# Mutating a minibinder against an Aliarcobacter butzleri acyltransferase

The target was an acyltransferase from Aliarcobacter butzleri, possibly a single domain of the enzyme. Its binding site consisted mainly of loops bearing aromatic, aliphatic and polar residues.

Target sequence: MRNIGDNVHFPYGVIFTHKEISIGNNVRFGPYNTIGLVDFGNDILIGQYVHFLSGKNQHSYERKDIPINQQNGKQERIFIENDIWIGTGSIIMSNISKGTVVAAGSVVTKSFDEYSVIAGNPARVIKRR

Starting 70-residue binder: QQSIGEQYRELLKDYLVNGSEEDLQKLKKFFSENGFSAEDARIIISSLKQMFEDFRKDPGKLEEFLKEMQ

Here is the predicted structure of the unmutated complex.
């Protein structure tokens, strides 16, 4: 079941791989985005060819060591907070904190502090306000 | 030694500039080696093919994107 706020734009080529997602207000997706199990906040601008990869697809081989009660293919919902700009060609595999700018072509595999500008390799804070 | 993100950016740049099957196979190998599921890799690869085609039709977009990546 989906919740979608006001002023949300879906251009051509956007693919949803999960249906239990929510989207806040003032969210602009880019062409050819792929949207996994994600909750989006407000005031978000997303470039083209950005992929939000969540759920069981995140697990590496190391997760086979975790206790059985934690192995049931846990879906890792991603939270994209408010006031976010995500650059074209980025791959998002973790939460994005309020006020973050993700540079084009970034691979984001961990969360960073609010109001970070993150880039590369794996994504890291290259500066802030 | 290059980080995973640096590897991705280089592979992405190479593919978007050349569009060769060799570059595409390097990307497929990168996703396989870095824990991406086959399904996720397939989705990303399909999108990157579209990105290449769009940038080939509009070289200004490619130039702008490369500038954004340094």
């Amino acid at each position: 079941m989906r919740n979608i706020g006001d002023n949300v734009h879906f251009p051509y080529g956007v693919i949803f791989t999960h249906k239990e997602i929510s989207i806040g207000n003032n969210v602009r997706f880019g062409p050819y985005n792929t949207i996994g199990l994600v909750d989006f906040g407000n005031d978000i601008l997303i470039g083209q060819y950005v992929h939000f990869l969540s759920g069981k697809n995140q697990h590496s081989y190391e997760r086979k060591d975790i206790p059985i009660n934690q192995q049931n293919g846990k879906q890792e919902r991603i939270f994209i907070e408010n006031d976010i700009w995500i650059g074209t060609g980025s791959i998002i595999m973790s939460n994005i904190s309020k006020g973050t700018v993700v540079a084009a072509g970034s691979v984001v595999t961990k969360s960073f502090d609010e109001y970070s500008v993150i880039a590369g390799n794996p994504a890291r804070v290259i500066k802030r306000r | 030694q290059q980080s995973i993100g640096e590897q991705y950016r280089e592979l992405l740049k190479d593919y978007l500039v050349n569009g060769s099957e060799e570059d595409l196979q390097k990307l497929k190998k990168f996703f396989s080696e870095n824990g991406f599921s086959a399904e996720d890799a397939r989705i990303i690869i399909s999108s990157l093919k579209q990105m290449f085609e769009d940038f080939r039709k509009d070289p200004g977009k490619l130039e702008e994107f490369l500038k954004e990546m340094q």

All structures and binding effects were computed, not measured. Each mutant was built from and compared with the incumbent, the best design up to that point.

## F36A

The binder's loop residue Phe36 packed against the target's Leu53, Ile91 and Met93. F36A seemed to enhance predicted affinity and was carried forward.

Ala36 only grazed the target's Leu53 and Gln58, but the binder's Tyr8 and Ser47 gained hydrogen bonds to the target backbone at Gly89 and Tyr32, respectively. These may have outweighed the lost packing and Ser47's former bond to the target's His51.

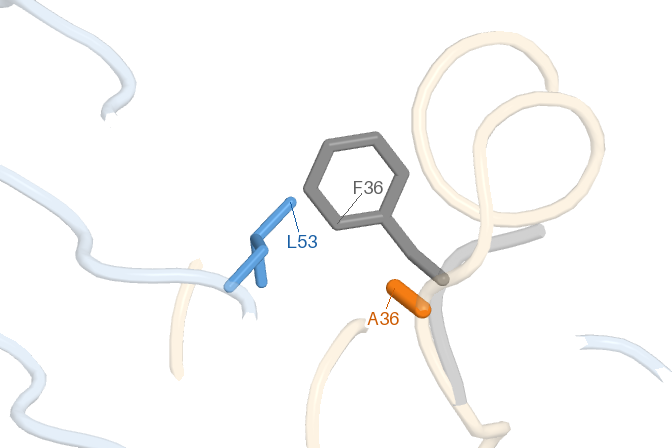
F36A near the target's Leu53, with the old side chain gray, the new one orange and the target blue. Throughout, dashed lines are the polar contacts of just the one model drawn; the text counts only contacts that most of the models share.

## G5S, L48T and Q50L

Gly5, in the binder's helix 1, brushed the target's Val107 and Asn121. In helix 3, Leu48 grazed the target's His51, and Gln50 packed against its Tyr32. Under the triple mutant, the modelled interaction was strongly favoured, and it became the incumbent.

In a shifted pose, Ser5 packed against the target's Asn121, Thr48 packed against and hydrogen-bonded to its Tyr49, and Leu50 met its Tyr12 and Tyr32. A hydroxyl and a hydrocarbon side chain plausibly suited these tyrosines, although no single mutation could be credited.

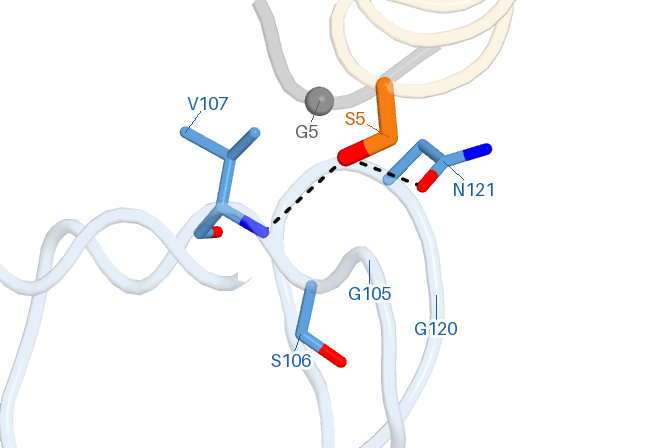
G5S beside the target's Val107, Gly120 and Asn121.

## S3Q, A36W and I44S

The binder's loop residues Ser3 and Ala36 lightly touched the target's Asn121 and Leu53, respectively, while Ile44 in helix 3 packed against its Thr34 and His51. This mutant was predicted to be a much weaker binder than the incumbent.

No reliable pose emerged. Lost packing at position 44 or crowding by tryptophan could have contributed, but the effects were inseparable.

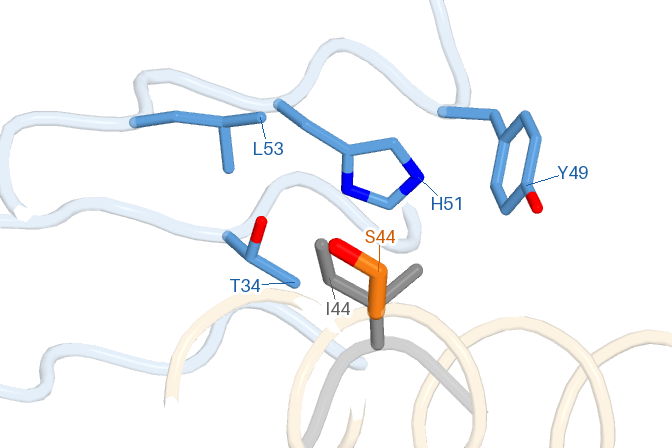
I44S with the target's Thr34, His51 and Leu53.

## S5F

The binder's Ser5 rested against the target's Asn121. With S5F, the complex was expected to form far less readily.

The binder could not be placed with confidence, perhaps because the ring was too large for a position that had accommodated glycine and serine.

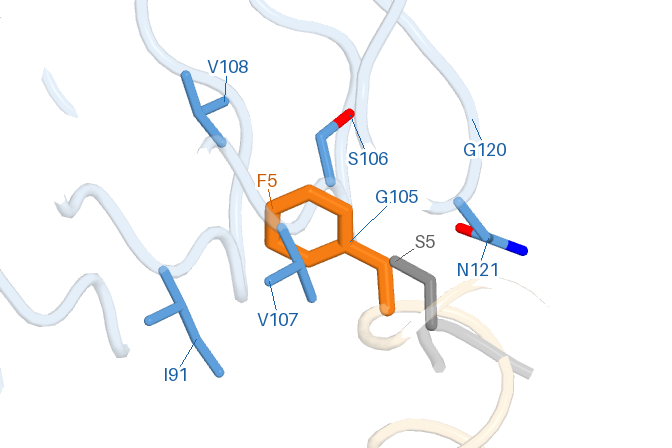
S5F on the incumbent's pose, near the target's Val107 and Asn121.

## F65N

Phe65, in the binder's helix 4, packed against the target's Gln48, Tyr49 and Thr88. The F65N mutant lost much of its predicted affinity.

Its pose was uncertain. A small amide probably could not replace the ring's broad nonpolar surface.

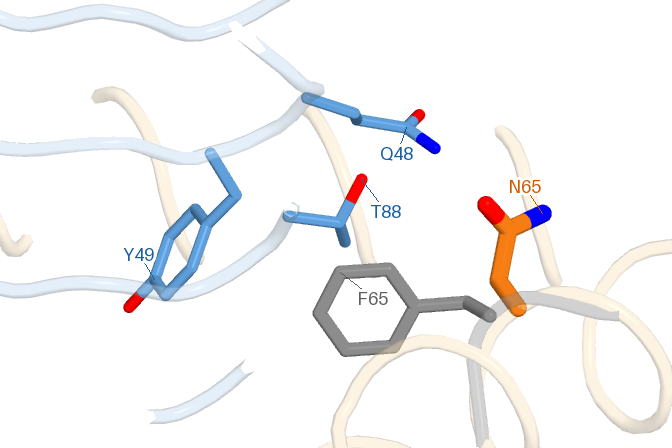
F65N on the incumbent's pose, with the target's Gln48, Tyr49 and Thr88.

## Y8W

Tyr8, in the binder's helix 1, packed against the target's Ile91 and hydrogen-bonded to its Gly89 backbone. Y8W seemed to leave computed affinity about the same, and the incumbent was retained.

Trp8 kept both interactions and also reached the target's Tyr49, Gly105 and Val107. There was evidently room for a larger ring, though the extra contacts brought no clear benefit.

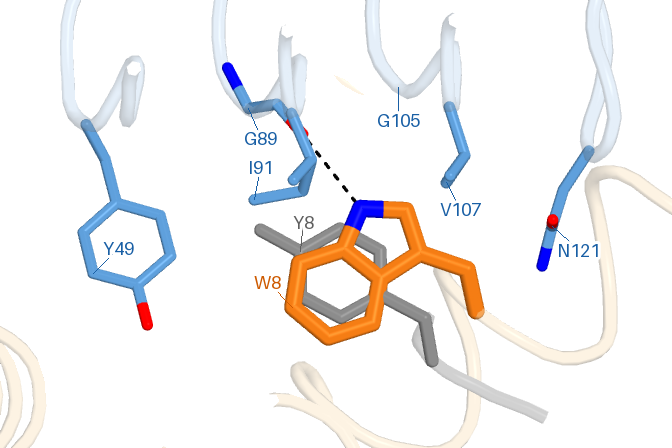
Y8W among the target's Tyr49, Gly89, Ile91 and Val107.

## A36F

The binder's Ala36 made only glancing contact with the target's Leu53. Under A36F, which restored the original residue, the predicted interaction was strongly favoured, and this mutant became the incumbent.

The pose shifted, and Phe36 again covered the target's hydrophobic Leu53, Ile91 and Met93. The binder's Asp40 and Ile44 also gained packing against Leu53, while Tyr8 lost its backbone hydrogen bond. Because alanine had been preferred earlier, the ring's value apparently depended on the intervening mutations at positions 5, 48 and 50.

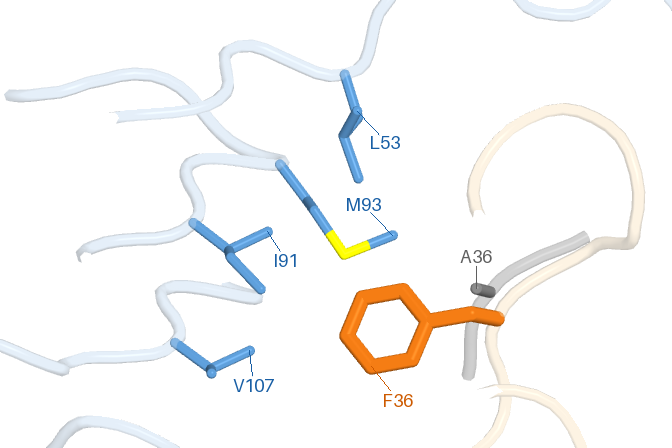
A36F against the target's Leu53, Ile91 and Met93.

## S5D

The binder's Ser5 now only skimmed the target's Gly105, Gly120 and Asn121. S5D was modelled as a far weaker binder than the incumbent.

Asp5 hydrogen-bonded to the target's Val107 backbone and packed against Val107 and Ala123. However, the pose moved, and the binder's Leu12, Ile43 and Ser47 each lost a contact. That displacement, or the cost of partly burying a charge, may have outweighed the new bond.

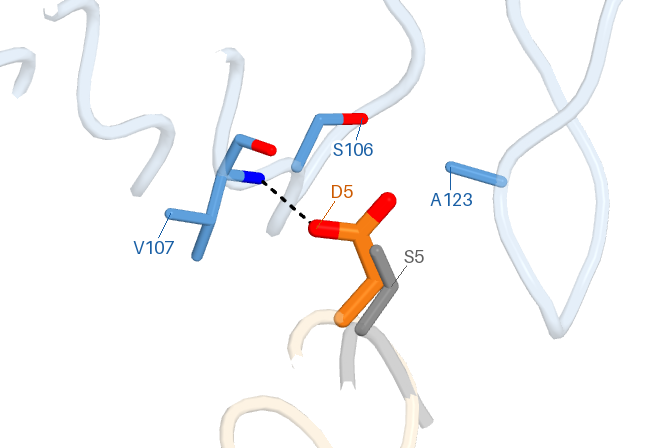
S5D with the target's Ser106, Val107 and Ala123.

## K61W

Lys61, in the binder's helix 4, hydrogen-bonded to the target's Tyr12. With K61W, the complex was predicted to form much less readily.

No dependable pose was found. A bulky indole was probably a poor substitute for a flexible chain carrying an amine to the tyrosine.

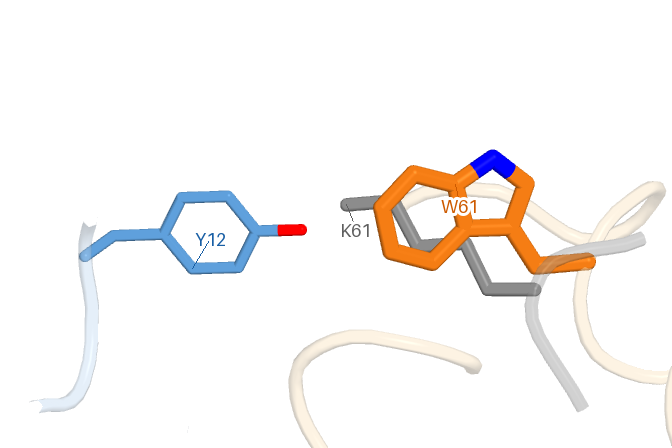
K61W on the incumbent's pose, beside the target's Tyr12.

## L12H

Leu12, in the binder's helix 1, packed against the target's Tyr49. The L12H mutant lost predicted affinity.

His12 retained that contact and added a hydrogen bond to the same tyrosine. The bond may not have repaid the cost of removing water from a polar side chain.

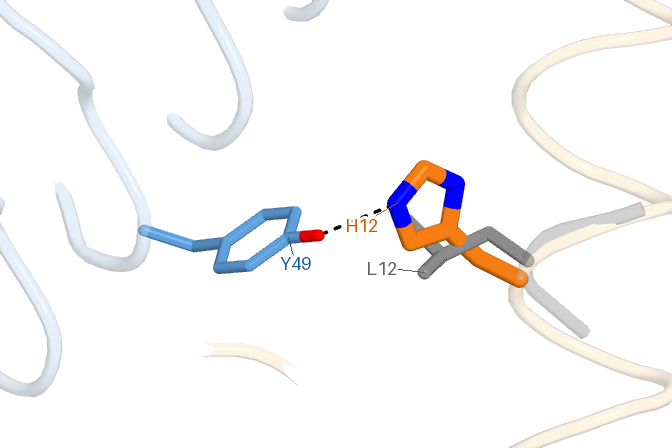
L12H beside the target's Tyr49.

## I43E, T48P and M69L

In the binder's helix 3, Ile43 packed against the target's Thr17 and Thr34, and Thr48 hydrogen-bonded to its Tyr49. Met69 in helix 4 lay against the target's Thr88, Gly89 and Gly105. Together, the mutations seemed to diminish computed affinity sharply.

The mutant had no well-defined pose. A charge at a packing position, a helical proline or the shorter reach of leucine could each have been responsible.

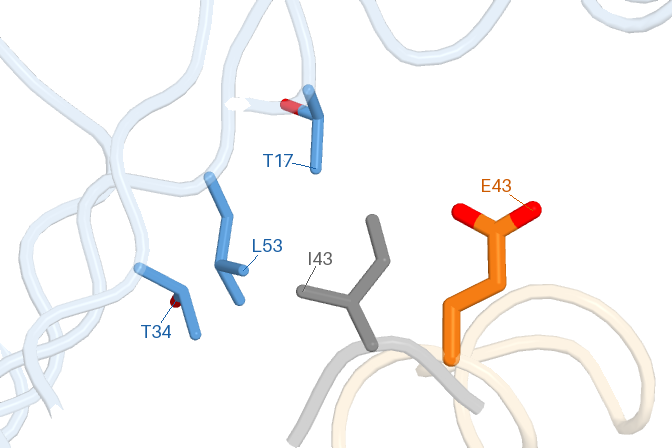
I43E on the incumbent's pose, near the target's Thr17 and Thr34.

## L12N

The binder's Leu12 offered the target's Tyr49 a purely nonpolar contact. Under L12N, the modelled interaction was disfavoured.

Like histidine, Asn12 packed against the tyrosine and hydrogen-bonded to it. Both results suggested that hydrophobic contact mattered more here than an added bond.

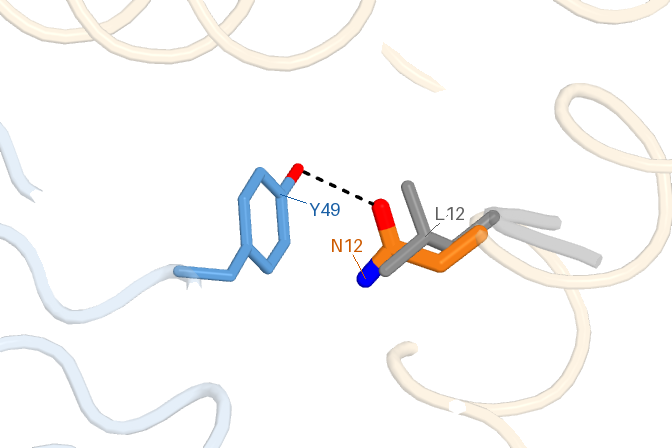
L12N beside the target's Tyr49.

## I44F

The binder's Ile44 packed against the target's His51 and Leu53. I44F was predicted to bind far more weakly than the incumbent.

Its placement was unreliable. Phenylalanine preserved hydrophobicity, so its size or shape was the likelier problem.

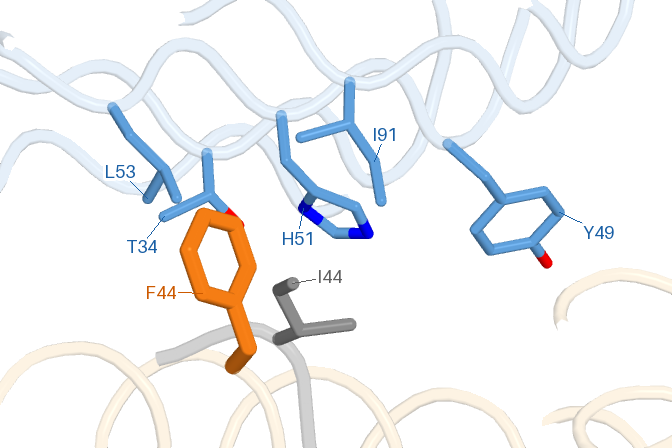
I44F with the target's Tyr49, His51 and Leu53.

## E68R

Glu68, in the binder's helix 4, hydrogen-bonded to the target's Gln48 and Thr88 and packed against the latter. With E68R, the complex was expected to form far less readily.

Arg68 kept the packing but neither bond, and the binder's Tyr8 lost its packing against the target's Ile91. Arginine donates hydrogen bonds and presumably could not replace a carboxylate acceptor.

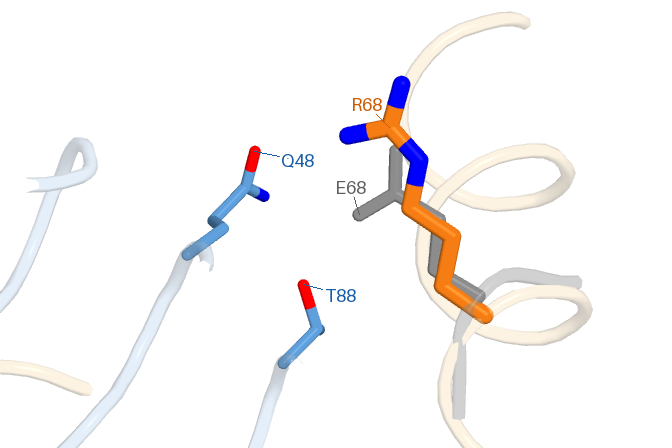
E68R with the target's Gln48 and Thr88.

## E68T

The binder's Glu68 bridged the target's Gln48 and Thr88. The E68T mutant lost a large part of its predicted affinity.

Thr68 merely brushed the target's Ala104 and was probably too short to reach either former partner.

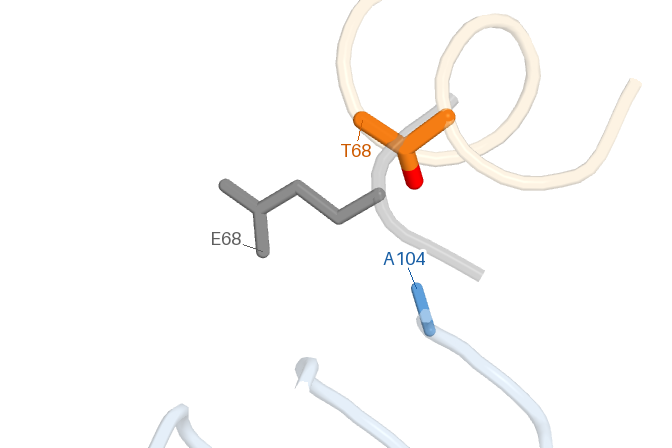
E68T near the target's Ala104.

## T48P

The binder's Thr48 packed against and hydrogen-bonded to the target's Tyr49. Alone, T48P seemed to diminish computed affinity greatly.

No credible pose remained. Proline removed the hydroxyl and probably distorted helix 3, which could suffice to explain the earlier triple mutant containing it.

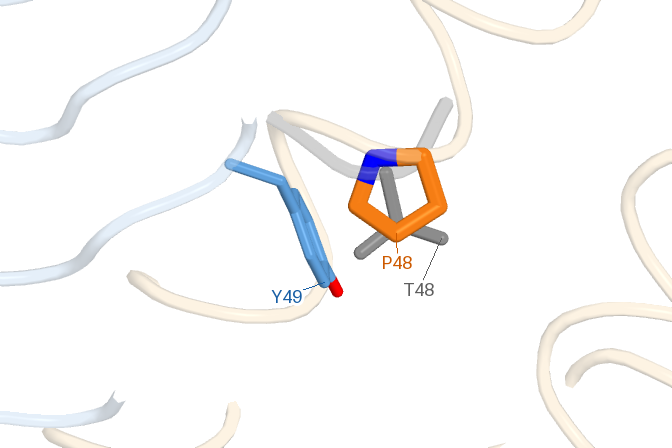
T48P on the incumbent's pose, beside the target's Tyr49.

## Final design and target preferences

The best design carried G5S, L48T and Q50L, with Phe36 restored. It was predicted to bind far better than the starting design, through a confidently modelled interface.

Final sequence: QQSISEQYRELLKDYLVNGSEEDLQKLKKFFSENGFSAEDARIIISSTKLMFEDFRKDPGKLEEFLKEMQ

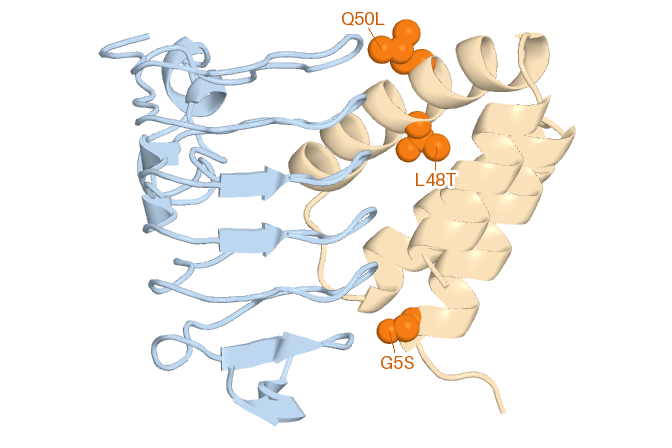
The final complex, with the target pale blue, the binder pale orange and side chains differing from the start as orange spheres.

The predictions favoured nonpolar binder side chains of suitable size: Leu12 against the target's Tyr49, Ile44 against its His51 and Leu53, Phe65 against its Gln48, Tyr49 and Thr88, and, in the final background, Phe36 over its hydrophobic patch. Tyrosine and tryptophan served about equally at position 8. The binder's Ile43, Leu50 and Met69 added packing but were never tested individually.

The favoured polar links joined the binder's Thr48, Lys61 and Glu68 to the target's Tyr49, Tyr12 and Gln48/Thr88, respectively. The predictions argued against bulk or negative charge at position 5, polar replacements at 12 and 65, larger aromatic residues at 44 and 61, proline at 48, and loss of the carboxylate at 68.